# Editing a nanobody against an Actinidia Surfeit locus protein

The target is a Surfeit locus protein from Actinidia, possibly just one domain of it.

Target sequence: MGKKGVKGGGATNDKEGKNLLGQPSFKELENGRFKCVEMGHEVPYHAKDLYANPKHCRLGLIDAAVARNQPPLNMFLPNPLSSSKLICKLTGDTVNKSEEHIWKHINGKTFLQYVREKGS

Starting nanobody, numbered sequentially rather than by an antibody scheme: EVQLVESGGGQVETGGSLRLSCQASGSISRLDDMAWFRQRPGKEREFVATINIRSGLTTYGSSVKGRFTISRDNAKSTVYLQMNSLKPEDTAVYYCYAYRGYDESWGQGTQVTVSS

Predicted structure:
Amino acid sequence: MGKKGVKGGGATNDKEGKNLLGQPSFKELENGRFKCVEMGHEVPYHAKDLYANPKHCRLGLIDAAVARNQPPLNMFLPNPLSSSKLICKLTGDTVNKSEEHIWKHINGKTFLQYVREKGS
Amino acid sequence: EVQLVESGGGQVETGGSLRLSCQASGSISRLDDMAWFRQRPGKEREFVATINIRSGLTTYGSSVKGRFTISRDNAKSTVYLQMNSLKPEDTAVYYCYAYRGYDESWGQGTQVTVSS
């Protein structure tokens, strides 16, 4: 028994941020293929789910979110010294570029202390 | 696309101060962030400080926090790094960096030498 078509707010079921950014966005093209908005790849309809799972798609989503200032990635700067890392704009810490490490960082004591002190 | 030129480097004694400048070729108001990085002798480049151009929010690497201050002057298209209480370990080439979305730019660097 499954609930098709009912998803209240996305894929936050994954523990420790494994699917923090959800699924890539697609734009349907005139030829029936789909273009990934974040990375520009074209895929046929049946490959959209397979495209979304590999590690380099997840890295591409992170890069796009940073570039677009998309929360929660608006708190990070790309590390120009390492394509595998980010710099936290709040703490100055270097963070591995993965959804899990980003999630752990933004839920960590140091980050939360800075949020409280620098306020909103 | 944005060109960056650093200045203000030089030689100073331990405990002294210097102010670095980074002038951009165009308005910085459209950038997301500007930053300073440095490369110490025999080391890889490392993060020093960053400033969000719109909000003015600043963040520092742990080795310079409390001693260095990054600031901006949008009217002059310039970002500064005020370096106080300098130590020999701060001897490095300092690089200006600018970021906006999918674009980034580096300056050529300016040498800072702190003598004992």

Every structure and binding outcome here comes from computation, not from experiment.

## Trial 1: D33E

The starting design is our first reference. Its Asp33, in CDR1, lies against target Leu77 and Lys89 and forms a salt bridge with the lysine. Is binding lost with D33E?

Prediction: Yes, binding declines sharply. The variant cannot be placed reliably on the target. Glutamate keeps the charge but adds a methylene, so this site may have little room for a longer side chain.

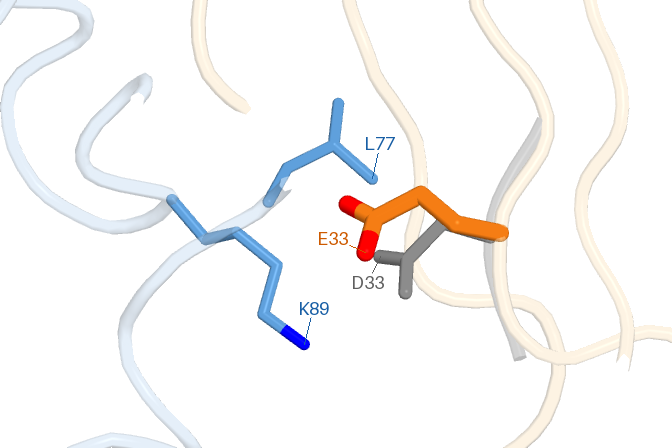
D33E overlaid on the reference pose near target Leu77 and Lys89, with the old side chain gray, the new one orange and target residues blue. These views use one predicted model apiece and draw its polar contacts as dashes; some don't hold up in repeat predictions, and the text doesn't count them.

## Trial 2: D33W and Y97I

Binder Asp33, the partner of target Lys89, becomes tryptophan. CDR3 Tyr97, which rests on target Leu77 and Pro80, becomes isoleucine. Which label fits: beneficial, detrimental or neutral?

Prediction: Detrimental, and strongly so. No dependable bound arrangement emerges. Losing the charge or the tyrosine's packing could each do harm, and the pair does not separate them.

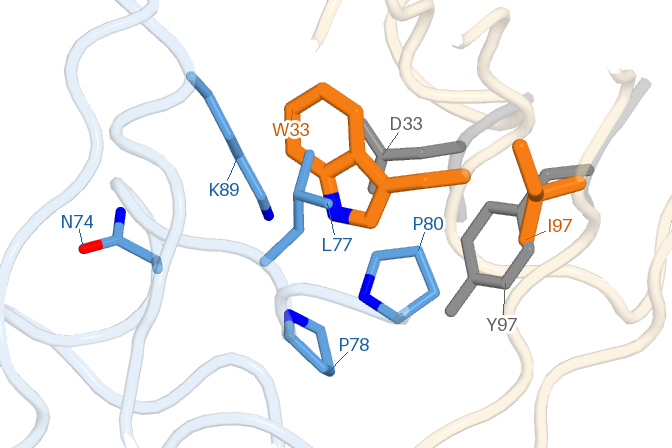
D33W and Y97I with target Leu77, Pro78, Pro80 and Lys89.

## Trial 3: T50M

Thr50, in the binder's CDR2, only grazes target Leu77. Would T50M make the nanobody worse at binding or better?

Prediction: Better, and this variant becomes the reference. Met50 settles against target Leu77 and Lys89. In this setting, a nonpolar side chain may suit the leucine and the lysine's hydrocarbon stem better than a hydroxyl does.

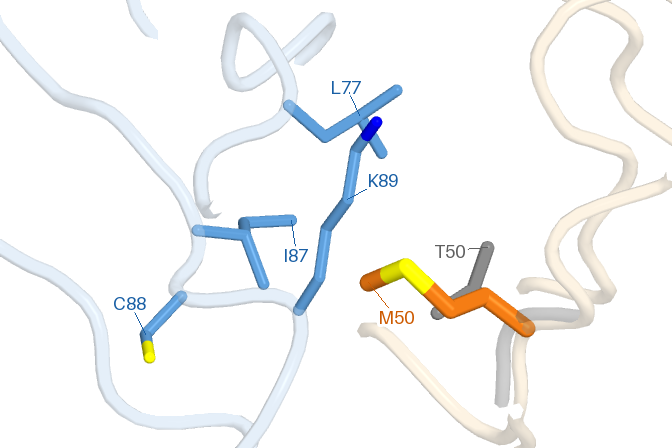
T50M with target Leu77, Ile87, Cys88 and Lys89.

## Trial 4: T59I and Y99N

CDR2 Thr59 hydrogen-bonds to the backbone of target Lys89 and lies along Lys89, Leu90 and Thr91 in that loop. CDR3 Tyr99 covers target Leu77 and Pro78. Do T59I and Y99N leave affinity intact?

Prediction: No, affinity drops steeply, and the binder's placement becomes uncertain. Isoleucine has no hydroxyl for hydrogen bonding and asparagine has no ring for packing. Either loss could be responsible.

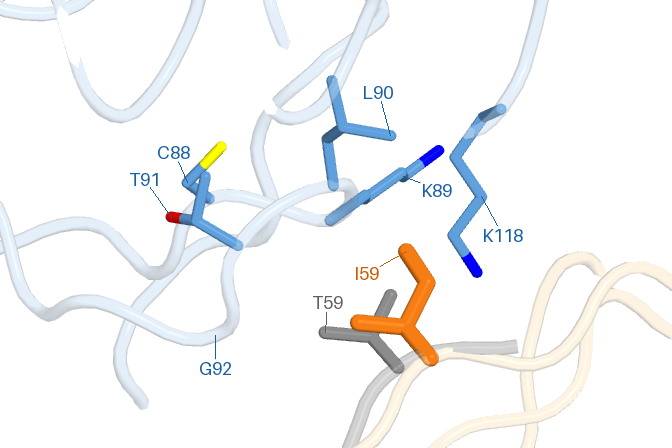
T59I beside target Lys89, Leu90 and Thr91.

## Trial 5: L57R and G101N

CDR2 Leu57 leans on target Leu90 and Lys118, while CDR3 Gly101 just reaches target Ala67. Is binding lost with L57R and G101N?

Prediction: Yes, binding declines greatly, leaving no trustworthy complex to inspect. Arginine would bring positive charge near target Lys118, a plausible penalty, although the effect of binder Asn101 is mixed in.

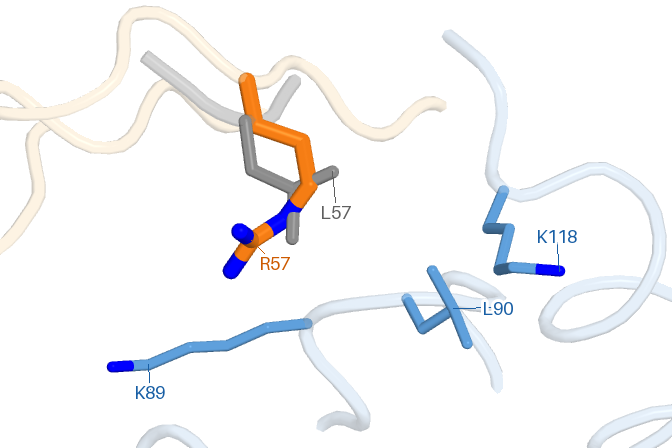
L57R with target Lys89, Leu90 and Lys118.

## Trial 6: N52R and Y99N

CDR2 Asn52, in faint contact with target Lys89, becomes arginine. Binder Tyr99, on target Leu77 and Pro78, again becomes asparagine. Is the pair beneficial, detrimental or neutral?

Prediction: Detrimental by a wide margin, with no well-defined docking position. Binder Arg52 might repel target Lys89. Y99N has now appeared in two large losses, which casts suspicion on it without isolating it.

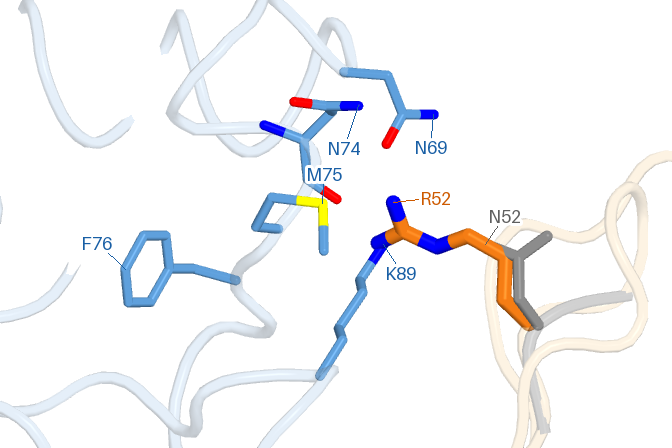
N52R overlaid on the reference pose, with target Asn69, Asn74 and Lys89.

## Trial 7: M50V

The reference's Met50 sits against target Leu77 and Lys89. Valine is also nonpolar, but shorter and branched. Would M50V make binding worse or better?

Prediction: Neither, so the reference keeps Met50. Val50 has no lasting contact with the target, and binder Leu57 comes away from target Leu90. Methionine's added contacts therefore do not explain its earlier advantage well. Nonpolar character may matter more than reach.

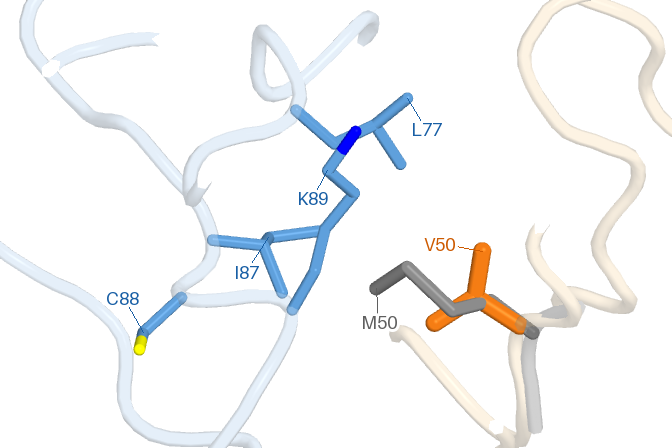
M50V with target Leu77, Ile87, Cys88 and Lys89.

## Trial 8: N52D and T58R

Binder Asn52 brushes target Lys89, and binder Thr58 hydrogen-bonds through its backbone to target Lys118. Do N52D and T58R leave affinity unchanged?

Prediction: No, affinity increases, and both edits join Met50 in the reference. Asp52 forms a salt bridge with target Lys89, while Arg58 hardly meets target Lys118. Binder Arg54 gains packing on target Asn69, and binder Leu57 gains packing on target Lys89 as binder Asp33 loses it. The new charge pair is the likeliest explanation, though the edits come together.

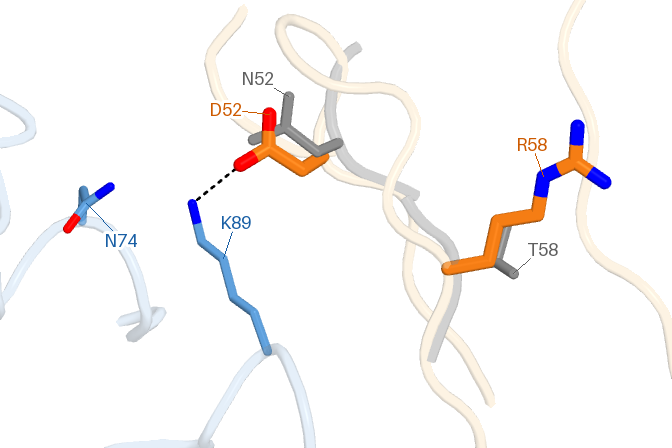
N52D and T58R with target Asn74 and Lys89.

## Trial 9: M50T and T59S

Binder Met50, against target Leu77 and Lys89, returns to threonine. Binder Thr59, which touches target Lys89 and hydrogen-bonds to its backbone, becomes serine. Is binding lost?

Prediction: No, it is gained, and this becomes the reference. Thr50 only skims target Leu77 and Lys89, but Ser59 hydrogen-bonds to the target backbone at Cys88 and Lys89 and nestles against Lys89 and Leu90. Binder Phe47 reaches target Gly92, and the backbone of binder Arg58 bonds to target Lys118. Shedding threonine's methyl at position 59 may allow a closer fit, outweighing the new proximity of binder Arg54 to the like-charged target Lys89. Neither edit is isolated here.

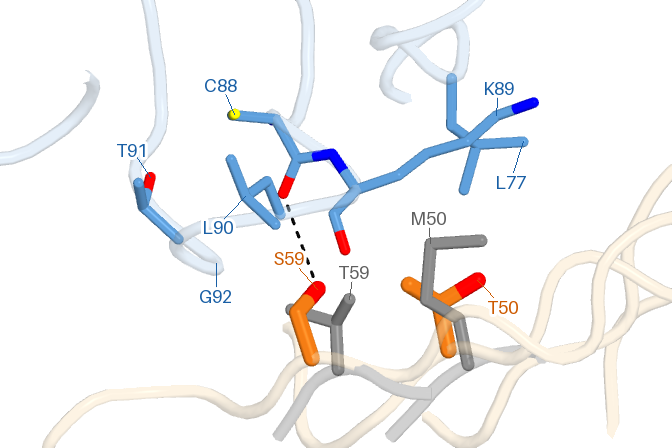
T59S and M50T with target Leu77, Cys88, Lys89 and Leu90.

## Trial 10: L57Y and Y99S

Binder Leu57 now rests on target Lys89 and Leu90, and binder Tyr99 still covers target Leu77 and Pro78. Would you call L57Y with Y99S beneficial, detrimental or neutral?

Prediction: Heavily detrimental. Tyr57 contacts target Leu90 and Lys118, while Ser99 scarcely reaches target Leu77. Hydrogen bonds from binder Arg54 and Arg58 to target Asn69 and Lys118 disappear. Uncovering the target's nonpolar strand probably hurts, and the larger residue at 57 may also displace CDR2.

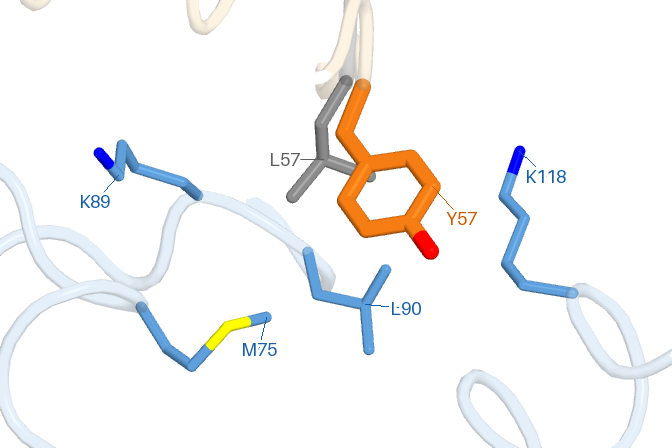
L57Y with target Met75, Lys89, Leu90 and Lys118.

## Trial 11: D32F and D52H

CDR1 Asp32 makes glancing contact with target Ala67. Binder Asp52 presses on target Lys89 and pairs with its charge. Would D32F and D52H make binding worse or better?

Prediction: Much worse. Phe32 packs against target Asn69, which binder Arg54 releases, and His52 keeps only marginal contact with target Lys89. The missing salt bridge is a likely cause, though disturbing Arg54 could contribute.

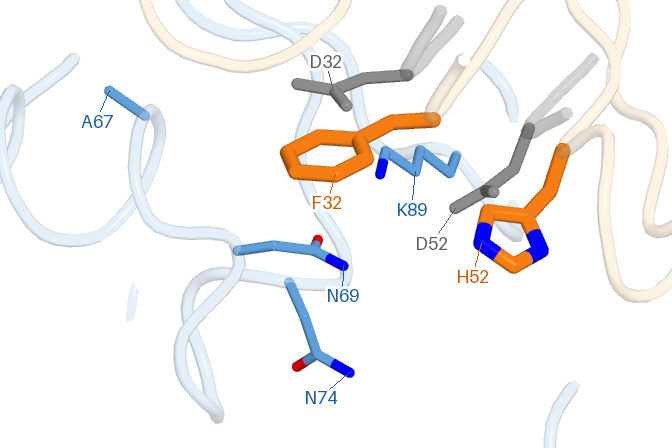
D52H and D32F with target Ala67, Asn69, Asn74 and Lys89.

## Trial 12: D33W and Y99H

Binder Asp33 touches target Leu77 and forms a salt bridge with target Lys89. Binder Tyr99 lies over target Leu77 and Pro78. Does affinity stay intact with D33W and Y99H?

Prediction: No, affinity drops. Trp33 spreads across target Leu77, Pro78 and Pro80, His99 retains only target Pro78, and binder Arg54 lets go of target Asn69. The added nonpolar contact apparently cannot make up for the charge pairing and packing given away.

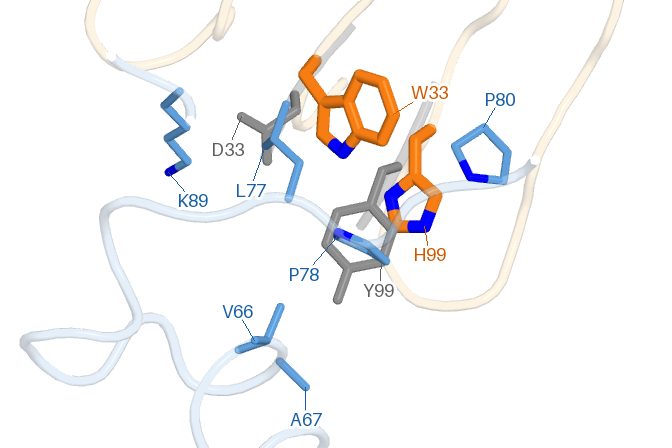
D33W and Y99H with target Leu77, Pro78, Pro80 and Lys89.

## Trial 13: R58Y

Binder Arg58 makes a backbone hydrogen bond to target Lys118. Tyrosine replaces its positive charge with an aromatic ring. Is binding lost with R58Y?

Prediction: No, it is preserved, and the reference stays as it is. Tyr58 makes the same bond, while binder Leu57 adds contact with target Met75 and binder Ser59 bonds to the backbone of target Gly92. A position that works through its main chain can plausibly accept quite different side chains.

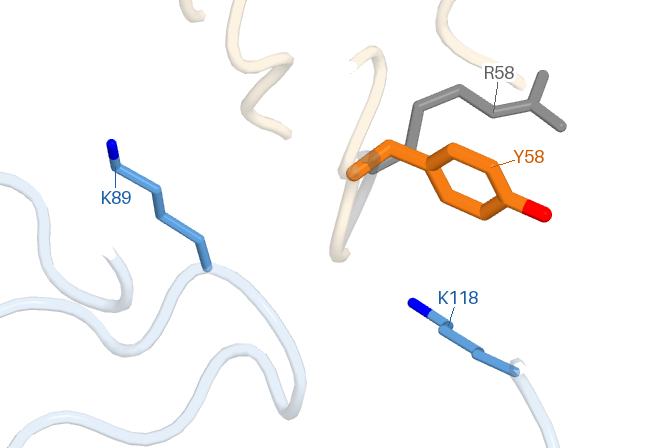
R58Y with target Lys89 and Lys118.

## Trial 14: D33W

Now tryptophan alone replaces binder Asp33, the neighbor of target Leu77 and charge partner of target Lys89. Which label applies: beneficial, detrimental or neutral?

Prediction: Severely detrimental. Trp33 lies on target Leu77 and Pro78 but cannot form the salt bridge. CDR2 also loses contacts, including the packing of Asp52 on target Lys89 and the bond from Ser59 to target Cys88. Lost charge and added bulk probably both count. The loss was milder with Y99H alongside, for reasons the contacts leave unclear.

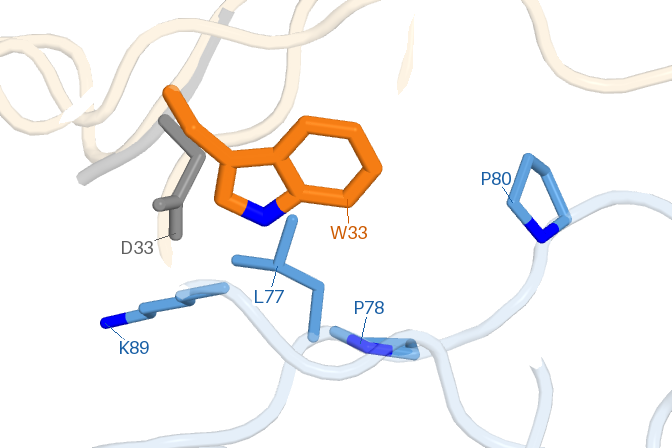
D33W with target Leu77, Pro78, Pro80 and Lys89.

## Trial 15: D33S and L57K

Binder Asp33, beside target Leu77 and paired with target Lys89, becomes a small, neutral serine. Binder Leu57, on target Lys89 and Leu90, becomes lysine. Would binding be worse or better?

Prediction: Worse. Ser33 only grazes target Leu77 and Lys89, Lys57 finds no stable partner, and binder Arg54 leaves target Asn69. Binder Asp32 picks up a salt bridge with target Lys89, which may cushion the loss of Asp33 and of the leucine's packing.

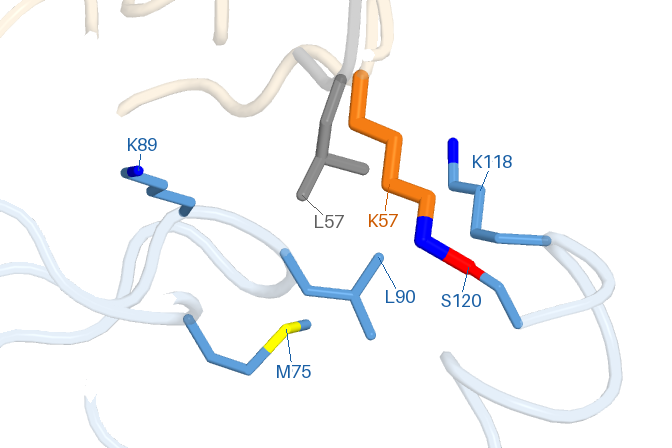
L57K with target Met75, Lys89, Leu90 and Lys118.

## Trial 16: D52K and S59F

Binder Asp52 forms a salt bridge with target Lys89, and binder Ser59 bonds to the target backbone at Cys88 and Lys89. Do D52K and S59F leave affinity intact?

Prediction: No, affinity falls a long way, and no credible binding position is found. Lysine would face a like charge, and phenylalanine would put a bulky ring where a hydroxyl fits. Either could be enough.

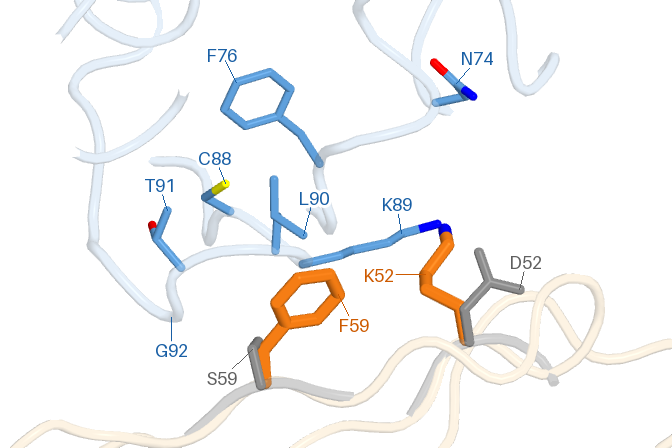
S59F and D52K overlaid on the reference pose, with target Cys88, Lys89 and Leu90.

## Trial 17: T50D and S59D

Binder Thr50 lightly contacts target Leu77 and Lys89. Binder Ser59 sits against target Lys89 and Leu90, hydrogen-bonded to the nearby backbone. Is binding lost when both become aspartate?

Prediction: Yes, binding declines drastically, and the bound geometry is unresolved. Although target Lys89 is positive, binder Asp33 and Asp52 already pair with it. Further carboxylates may repel those residues or be costly to bury against the target backbone.

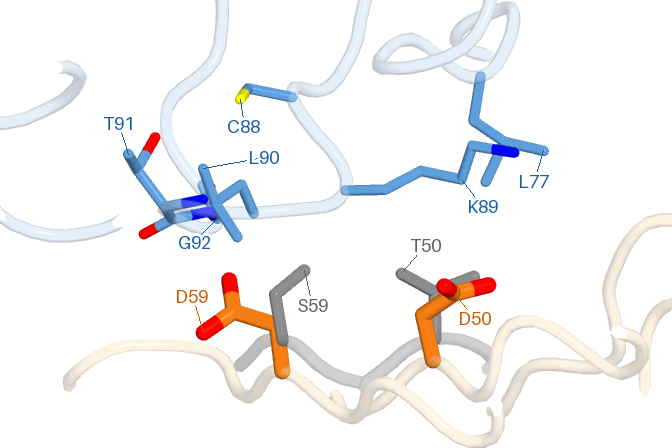
S59D and T50D with target Leu77, Cys88, Lys89 and Leu90.

## Trial 18: L31I and G101N

CDR1 Leu31 has no persistent contact with the target, and binder Gly101 just brushes target Ala67. Are L31I and G101N together beneficial, detrimental or neutral?

Prediction: Neutral, and neither is carried forward. Ile31 still lacks a steady partner, Asn101 remains at the fringe of target Ala67, and binder Tyr102 adds contact with target Asp63. Both positions seem peripheral. This points toward L57R as the problem in trial 5, although the reference has since changed.

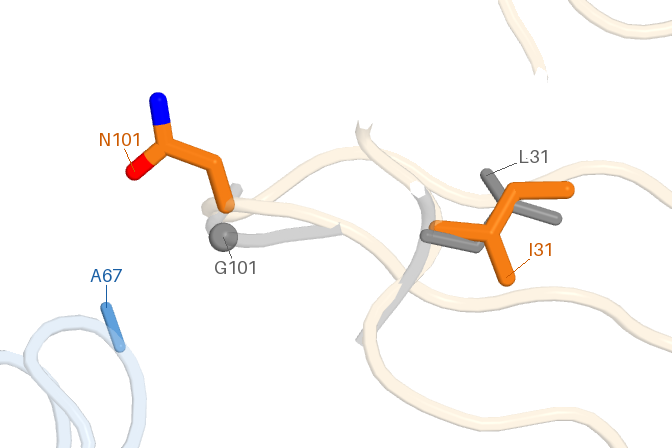
G101N and L31I with target Ala67.

## The best design

The best design is the reference from trial 9. It carries N52D, T58R and T59S, with position 50 back at threonine. It is predicted to bind far better than the starting nanobody, with moderate confidence in the modelled interface.

Final sequence: EVQLVESGGGQVETGGSLRLSCQASGSISRLDDMAWFRQRPGKEREFVATIDIRSGLRSYGSSVKGRFTISRDNAKSTVYLQMNSLKPEDTAVYYCYAYRGYDESWGQGTQVTVSS

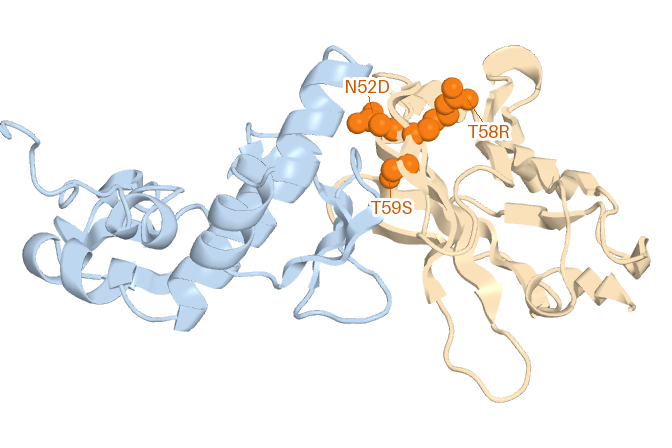
The whole final complex, with the target pale blue, the binder pale orange and side chains that differ from the start as orange spheres.

## What does this target want from a binder?

The predictions favor a binder organized around target Lys89. Short acidic side chains at binder positions 33 and 52 pair with its charge, and a small hydroxyl-bearing residue at 59, serine in the best design, bonds to the adjacent target backbone. The evidence is most direct for Asp33, where glutamate or tryptophan alone causes a large predicted loss.

They also favor keeping nonpolar surfaces covered: binder Leu57 on target Leu90, Tyr99 on target Leu77 and Pro78, and Tyr97 on target Pro80, though these lessons rest on paired edits. Framework Phe37, Arg45, Phe47 and Trp106 cover the patch around target Pro80, Leu81 and Ile87, while binder Arg54 and Lys65 hydrogen-bond to target Asn69 and Tyr114. None of these is tested by an edit. Binder positions 31, 58 and 101 appear more tolerant, and position 50 accommodates threonine, methionine or valine.

The predictions argue against lengthening or neutralizing binder Asp33. Judging from paired edits, they also disfavor positive charge at 52 or 57, bulky nonpolar residues at 59, small polar replacements for Tyr99, and extra acids at 50 and 59.